# Mutating an antibody Fv against an archaeal PUA domain

The target was the PUA domain of archaeosine tRNA-ribosyltransferase from Methanogenium cariaci.

Target sequence: MHALPAPAYRVVVTDEVAAFIREGKNTFAKHVIAADPAIRAGDEVLVVTGADDLLATGSAVLSGGEMLIFNYGVAVKVRQGR

Starting Fv, numbered sequentially along each chain: VH: EVQLVQSGPELKKPGASVKVSCKASGYTDTDGLLNWVRQAPGQGLEWMGWIDLEDGDTTYADDFKGRFVFSLDTSVSTAYLQISSLKAEDTAVYYCERETIEGNWGQGTLVTVSS VL: DIQVTQSPSSLSASVGDRVTITCITSTDIRTKLNWYQQKPGKVPKLLISGATYLLPGVPSRFSGSGSGTDFTLTISSLQPEDVATYYCLQLSLFVSTFGQGTKVEIK

Modelled complex:
């Protein structure tokens, strides 16, 4: 799961929401602070902290660019928290 | 496209309770956040909180902790706002709003609290 | 909860005027601020997401700027159909906060 170097397939969230996401909650666009621009909707992604700590895996709802633009809605449907 | 249809206006006395419904019609989407927003007559928008449509988890703004309770009935794609111990200052239009790119808003429900 | 101060509370301007509305937040929220328009008798409508992104279908005379704590909505040339109340919304953490609103009228 961390086989790829950052930023590949990373969705980076604020530290304040880390525990929330580790519990398996979805990642909301408003909490995303960086995202790999190569991400397309439907891609499998890693939700991480700024330090690249793995919080969850899931399916992108938004592209990497859209996650940073849209402060609204679900960015990643989390399949499994860590 | 999802439309949010809210229950009709309510007239209540102080001390009573009210339950406002917000039903997703058409395409059903069971993820994301549903926000509740209050607007008293002639006043600005007040963000009340959200409910997570997937698991029913809730968050409330400080002014809305206590008498205001959000809930879901996923079997009928409906969210609820319950207000207990109604006060005159609870008189307002209450909106539900999905946290989506489209920013879908319900039509609003007027709750009037009057002696 | 993060405090949001929106100014002015109301303004009156002529068609074609440049209109500027500001929101100041009590803490750094990066770009996690949206702008809404509410026309009289209507539900609010999202205009700008993430401080600067104009949603599809919103006229190009609307623009947003700022990051951190100071944010601006600008209408470059006010039109009669822009009569509305405008709100910013900070959504940086779990709890969001609306600004107090700016009522825009035509002279």

Nothing was measured in the laboratory: all structures and effects on binding were computed predictions.

## Trial 1: H:G103S

The heavy-chain mutation H:G103S, in CDR-H3, gave higher predicted affinity and became the parent for the next trial. Neither glycine nor serine made a steady contact with the target, and H:Glu99 lost its packing against target Tyr72 (target residues carry no prefix; H: and L: mark the heavy and light chains). The contacts did not explain the gain.

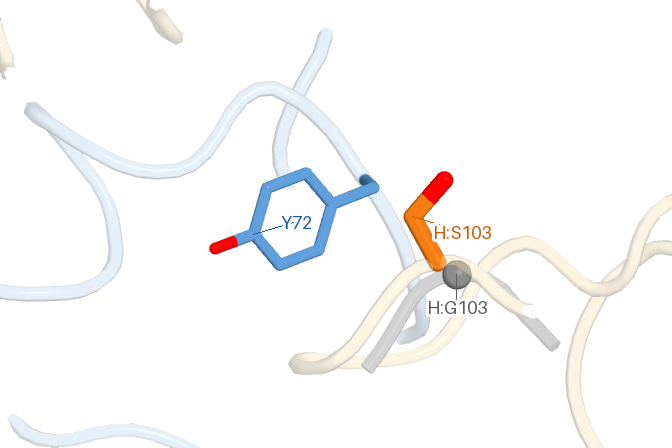
H:G103S near Tyr72, with the old side chain gray, the new one orange and the target blue. In every panel, a dashed line is a polar contact in that particular model; the text goes by what most predictions agree on, which may be fewer bonds.

## Trial 2: H:I101P/L:S49R

Predicted binding was weaker with H:I101P/L:S49R. In CDR-H3, H:Ile101 had lain against Leu62, Phe70 and Tyr72, with a backbone hydrogen bond to Tyr72; proline kept only the Tyr72 packing. In the light framework, L:Arg49 still touched Tyr72 but lacked serine's hydrogen bonds to the Ile69 and Asn71 backbone. Either mutation could have been responsible, and the pair was dropped.

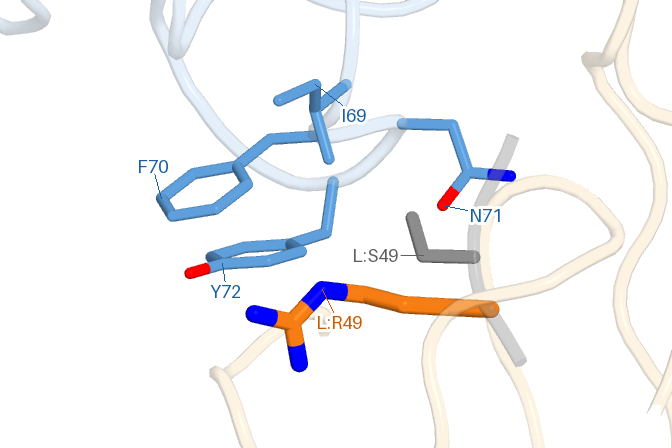
L:S49R with target Ile69, Phe70, Asn71 and Tyr72.

## Trial 3: H:T100M/L:F94I

Changing both CDR3 loops with H:T100M/L:F94I lowered predicted affinity, so the parent stayed. H:Met100, like the threonine before it, only grazed Tyr72. L:Phe94 had covered Val17, Phe20 and His31, whereas isoleucine gave up His31 for packing and a backbone hydrogen bond with Glu16. The broad aromatic ring may have suited this patch better, though its effect was not isolated.

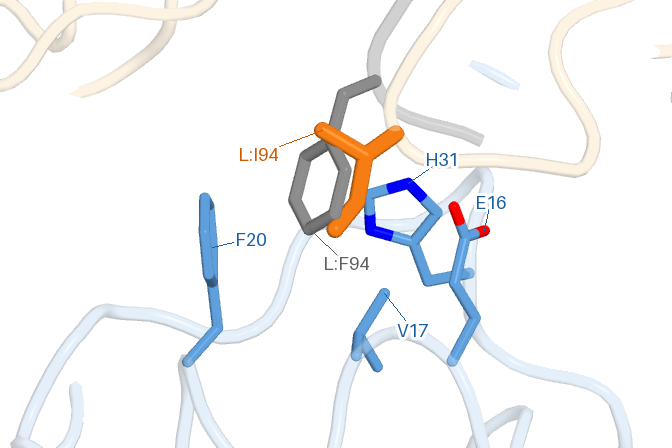
L:F94I among target Glu16, Val17, Phe20 and His31.

## Trial 4: H:L33Y/L:G50D

H:L33Y/L:G50D was predicted to bind more weakly and was set aside. In CDR-H1, tyrosine kept leucine's contact with Phe28 and also reached Gly73. In CDR-L2, aspartate pressed against Asn71, which glycine had hardly touched. The Fv shifted, breaking the salt bridges from H:Asp31 to Lys77 and from H:Asp52 to Lys25. Added bulk at either site could have displaced it.

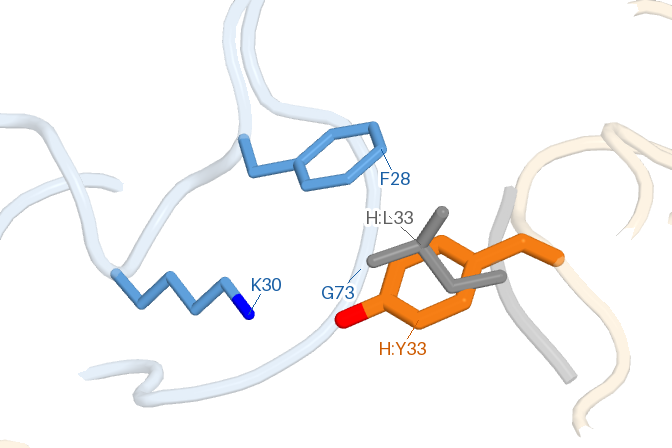
H:L33Y beside target Phe28, Lys30 and Gly73.

## Trial 5: L:L91Y

With L:L91Y in CDR-L3, predicted affinity was lower, and leucine was retained. Tyrosine preserved the packing against Lys30 and Asn71, adding a hydrogen bond to Asn71 and a backbone one to His31. However, the pose moved: H:Trp50 left Phe20, and H:Asp52 and H:Asp55 lost their salt bridges to Lys25. Accommodating the ring apparently cost more than the local bonds returned.

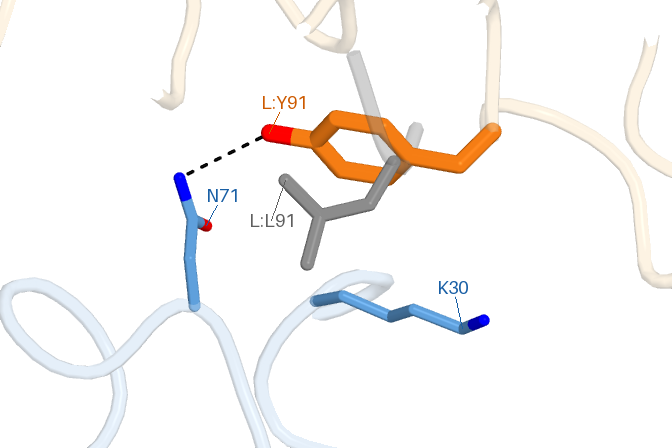
L:L91Y with target Lys30 and Asn71.

## Trial 6: H:I101P

On its own, H:I101P made predicted binding stronger and joined H:G103S in the parent. Of isoleucine's contacts with Leu62, Phe70 and Tyr72, proline kept only Phe70. Its neighbors gained instead: H:Glu97 and H:Glu99 settled against Tyr72, and H:Glu97 hydrogen-bonded to it, although L:Leu46 lost touch with that ring. Proline restricts the backbone and may have held CDR-H3 in a more useful shape. This result pointed to L:S49R as the likely liability in trial 2.

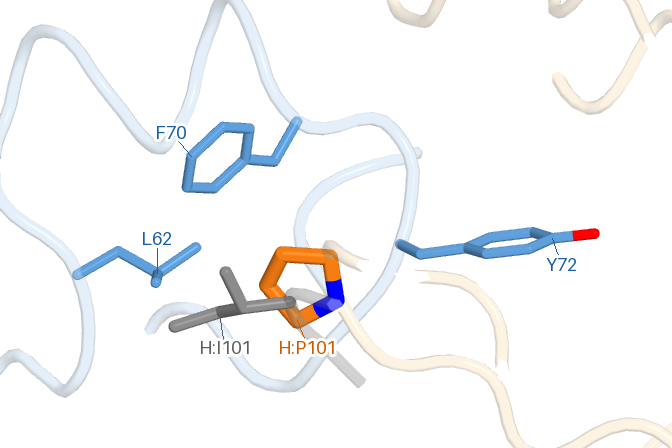
H:I101P with target Leu62, Phe70 and Tyr72.

## Trial 7: H:E99D

Predicted affinity was far lower after H:E99D in CDR-H3, and the mutation was discarded. Aspartate kept the Tyr72 packing and the main-chain hydrogen bond with Gly73, even adding a bond to that backbone, but glutamate's salt bridge to Lys30 was gone. H:Glu97 also let go of Tyr72. With the same charge on a side chain one methylene shorter, the problem was probably reach.

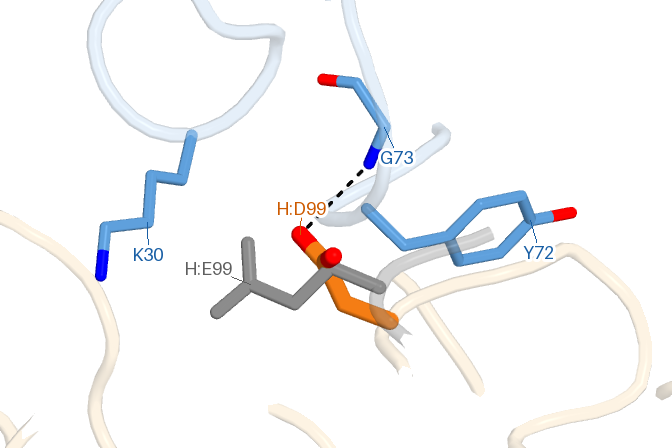
H:E99D near target Lys30, Tyr72 and Gly73.

## Trial 8: L:L91Q

L:L91Q left predicted binding much weaker than the parent's and was not kept. Leucine had by now been touching Lys30, Asn71 and Tyr72; glutamine rested only against Lys30 and hydrogen-bonded to the Asn71 backbone. H:Glu97 lost Tyr72, and H:Pro101 traded Phe70 for Tyr72. The long polar side chain seemed to unsettle the packing around that tyrosine.

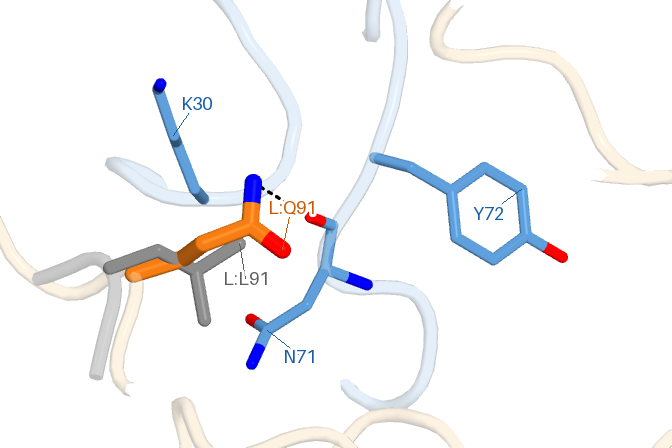
L:L91Q beside target Lys30, Asn71 and Tyr72.

## Trial 9: H:N35I

The CDR-H1 mutation H:N35I gave lower predicted affinity, leaving the parent unchanged. Asparagine had only brushed Tyr72, and isoleucine made no steady contact. Even so, the Fv moved, with H:Trp50 switching from Phe20 to Phe28, H:Asp31 losing its Lys77 salt bridge and H:Glu54 its Asn26 hydrogen bond. H:Asn35 may have supported the binding loops from within the antibody.

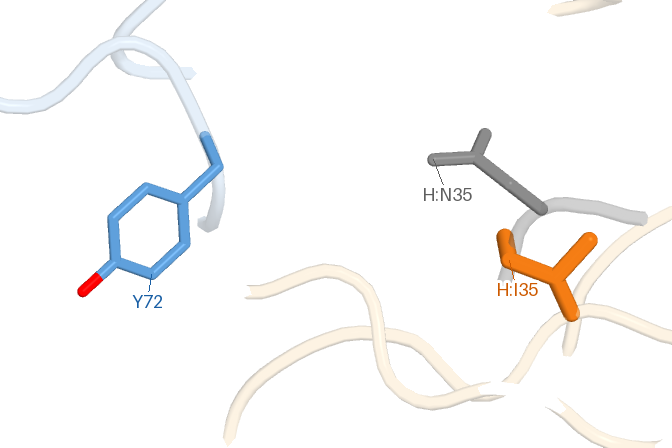
H:N35I and target Tyr72.

## Trial 10: L:L89M/L:L91N

Predicted binding was far stronger with the CDR-L3 pair L:L89M/L:L91N, and both mutations entered the parent. L:Met89 lay against Tyr72, which leucine had scarcely reached. L:Asn91 gave up leucine's packing with Lys30 and Tyr72 but stayed against Asn71, hydrogen-bonding to Lys30 and Asn71 through its side chain and to Asn71 through its backbone. H:Pro101 also gained Tyr72 and Gly73, while the H:Trp50 contact with Phe20 and the L:Ser49 bond to Ile69 were lost.

A flexible nonpolar side chain beside the ring and a compact amide beside the polar residues made chemical sense, but the credit could not be divided between them.

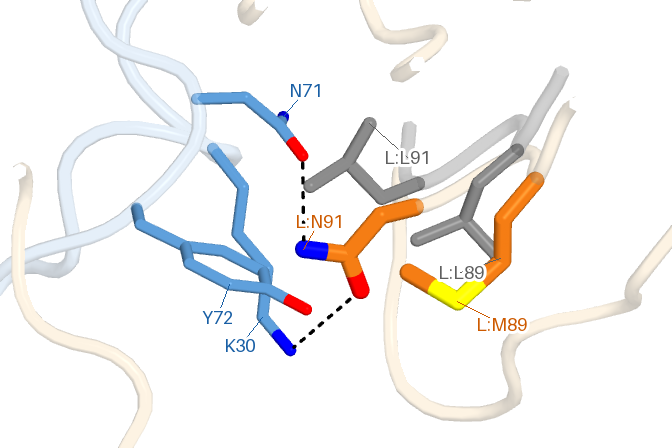
L:L89M/L:L91N with target Lys30, Asn71 and Tyr72.

## Trial 11: H:P101Q

H:P101Q sharply lowered predicted affinity, so proline stayed. Where its ring had met Phe70, Tyr72 and Gly73, glutamine touched only Tyr72. The pose changed, separating H:Glu54 from Asn26 and breaking the salt bridge between H:Asp55 and Lys25. That proline outperformed both isoleucine and glutamine suggested a role in loop shape beyond simple hydrophobicity.

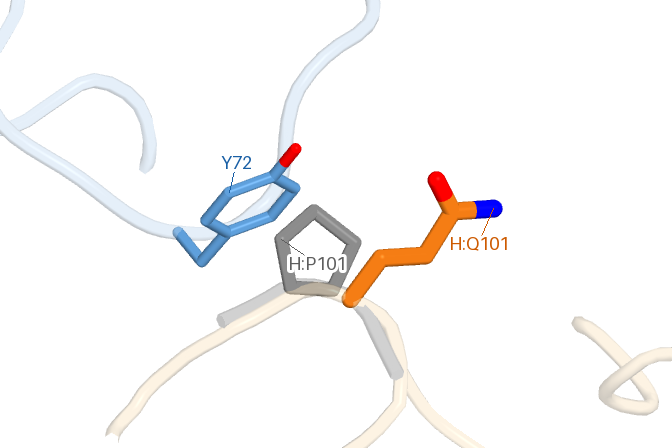
H:P101Q near target Tyr72, with the old binder laid onto the new pose.

## Trial 12: L:N91S

Much weaker predicted binding followed L:N91S, which was rejected. Serine made only glancing contact with Lys30 and Asn71, without asparagine's hydrogen bonds, and H:Glu97 came away from Tyr72. Polarity alone seemed insufficient here: serine was probably too short, and glutamine, tried in an earlier parent, too long.

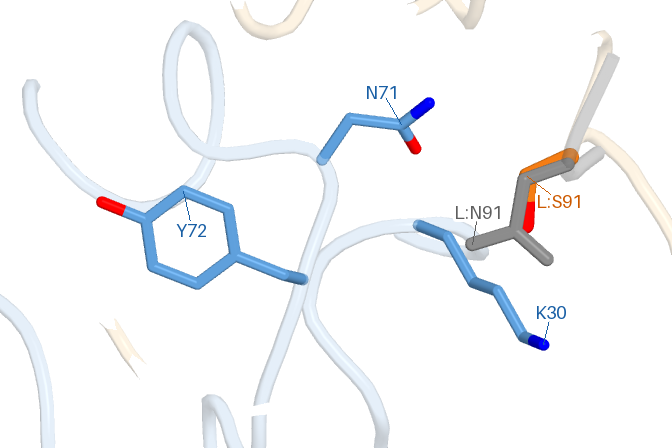
L:N91S beside target Lys30, Asn71 and Tyr72.

## Trial 13: L:G50L

With L:G50L in CDR-L2, predicted affinity was far lower, and glycine was retained. Glycine had sat at the very edge of Ile69 and Asn71. Leucine leaned on Asn71 and the Fv was displaced, with H:Asp31 giving up Lys77 to H:Glu54 and H:Asp55. The parent's pose probably left little room for a side chain here, consistent with the shift in trial 4.

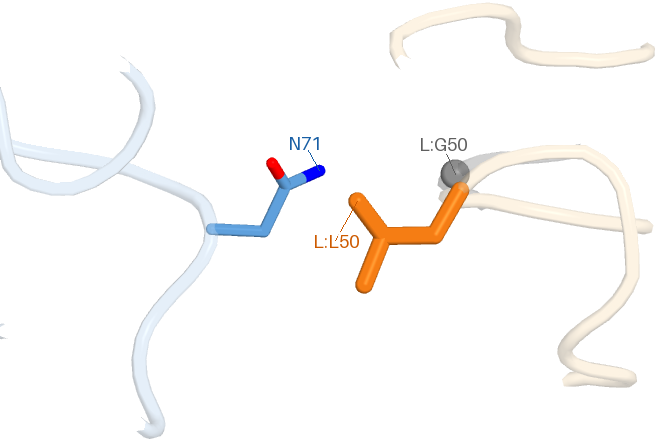
L:G50L and target Asn71, with the old binder superposed on the new pose.

## Trial 14: H:S103F/L:Y53H

The pair H:S103F/L:Y53H was predicted to bind far more weakly and was dropped. In this parent H:Ser103 rested against Tyr72, and L:Tyr53 in CDR-L2 covered Ile69 and Phe70. Neither replacement held a steady target contact, and the pose shifted. Phenylalanine may have been too bulky, or histidine too small and polar for its hydrophobic patch; the trial could not distinguish these.

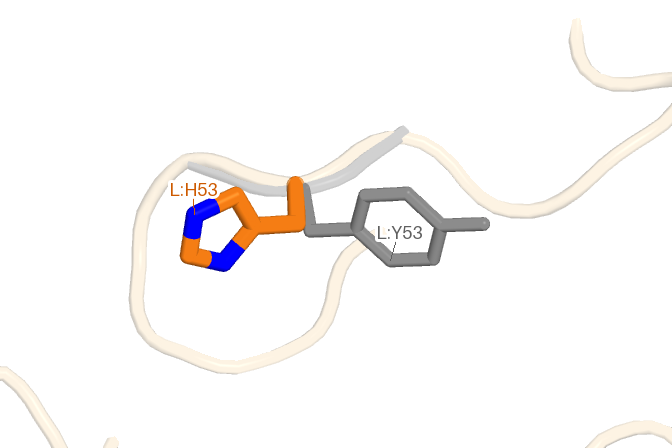
L:Y53H, with the old binder laid onto the new pose and no target residue near enough to draw.

## Trial 15: H:T100V/L:G50F

H:T100V/L:G50F gave much lower predicted affinity, and the parent stood. H:Val100, like threonine, made only marginal contact. L:Phe50 pressed against Asn71, which glycine had merely skirted, and the Fv moved, pulling H:Asp31 from Lys77 and H:Glu54 from Asn26. The resemblance to trial 13 made L:G50F the likelier cause, without clearing the valine.

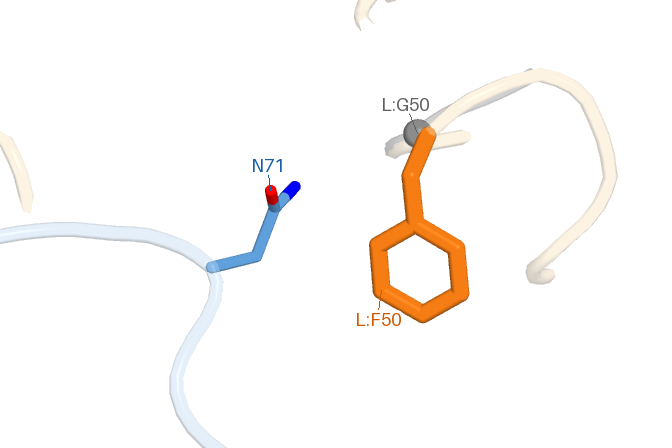
L:G50F beside target Asn71, with the old binder overlaid on the new pose.

## Trial 16: H:L33I

Predicted binding became far weaker with H:L33I in CDR-H1, so leucine remained. Both isomers touched Phe28, and that contact did not explain the loss. The pose shifted, however, again costing the links from H:Asp31 to Lys77 and from H:Glu54 to Asn26. Isoleucine branches closer to the backbone and may have seated the loop differently.

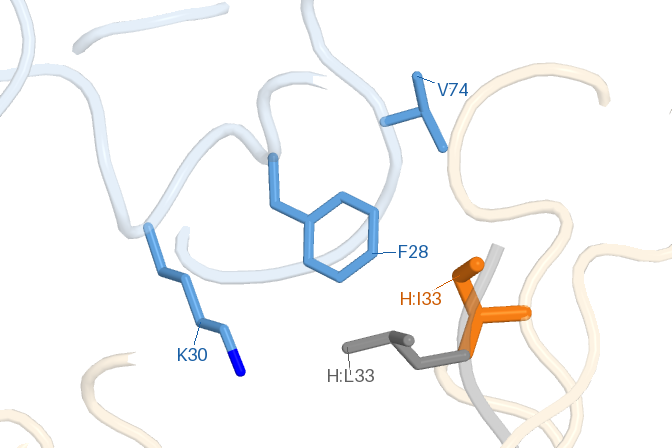
H:L33I among target Phe28, Lys30 and Val74.

## Trial 17: L:Y53W

L:Y53W left predicted affinity essentially unchanged and was not carried forward. Tryptophan covered Ile69 and Phe70 as tyrosine had. Elsewhere, Lys77 gained a salt bridge with H:Glu54 and lost packing with H:Asp31. Either large aromatic side chain appeared adequate for this patch.

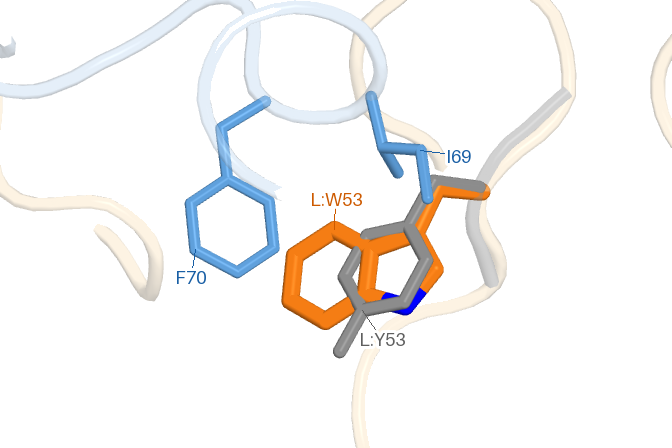
L:Y53W with target Ile69 and Phe70.

## Trial 18: H:D57Y

In CDR-H2, H:D57Y weakened predicted binding and was not adopted. Aspartate's salt bridge to Lys25 gave way to ring packing against Lys25 and Phe20. Farther off, H:Glu97 lost Tyr72 and H:Glu99 lost its main-chain bond with Gly73. The extra nonpolar contact apparently did not repay these losses.

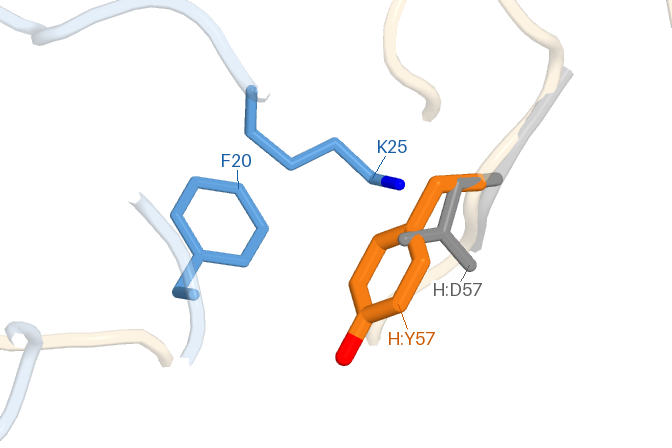
H:D57Y beside target Phe20 and Lys25.

## The final design

The best design came from trial 10 and carried H:G103S/H:I101P/L:L89M/L:L91N. Its predicted binding was far stronger than that of the starting Fv, and its interface was modelled with confidence.

Final sequence: VH: EVQLVQSGPELKKPGASVKVSCKASGYTDTDGLLNWVRQAPGQGLEWMGWIDLEDGDTTYADDFKGRFVFSLDTSVSTAYLQISSLKAEDTAVYYCERETPESNWGQGTLVTVSS VL: DIQVTQSPSSLSASVGDRVTITCITSTDIRTKLNWYQQKPGKVPKLLISGATYLLPGVPSRFSGSGSGTDFTLTISSLQPEDVATYYCMQNSLFVSTFGQGTKVEIK

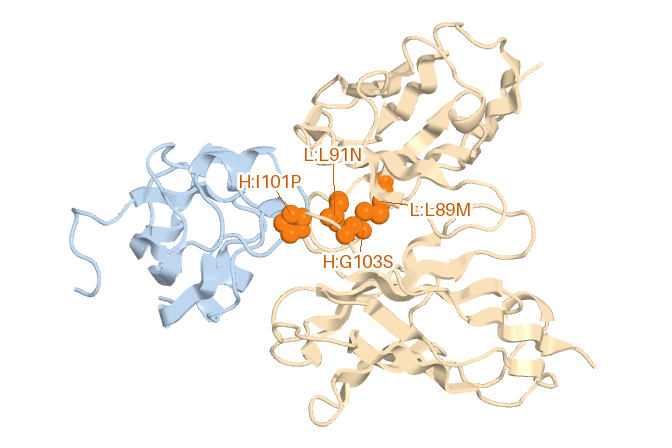
The whole final complex, with the target pale blue, the binder pale orange and the side chains that differ from the start as orange spheres.

## What this target wanted from a binder

The predictions favored a close fit around target Ile69 to Gly73 and the neighboring Lys30. Tyr72 was the centerpiece, enclosed by H:Glu97, H:Glu99, H:Pro101, H:Ser103, L:Leu46 and L:Met89, and hydrogen-bonded by H:Glu97 and L:Tyr36. Rigid proline was preferred at H:101, serine at H:103, and a large aromatic, tyrosine or tryptophan, served at L:53 over Ile69 and Phe70. Lys30 and Asn71 appeared to want polar partners of a particular length: glutamate at H:99, and asparagine at L:91 in company with methionine at L:89.

Around that core, the favored design set acids against the target's lysines, with H:Asp55 and H:Asp57 on Lys25 and H:Asp31 on Lys77, though of these only H:Asp57 was mutated. It also kept H:Leu33 on Phe28 and L:Phe94 across Val17, Phe20 and His31.

The predictions argued against adding bulk at L:Gly50 and probably L:Ser49, shortening H:Glu99, exchanging H:Asp57 for tyrosine, putting isoleucine at H:33 or H:35, and using tyrosine, glutamine or serine at L:91. New local contacts were a poor guide on their own: every trial that shifted the pose lowered predicted affinity.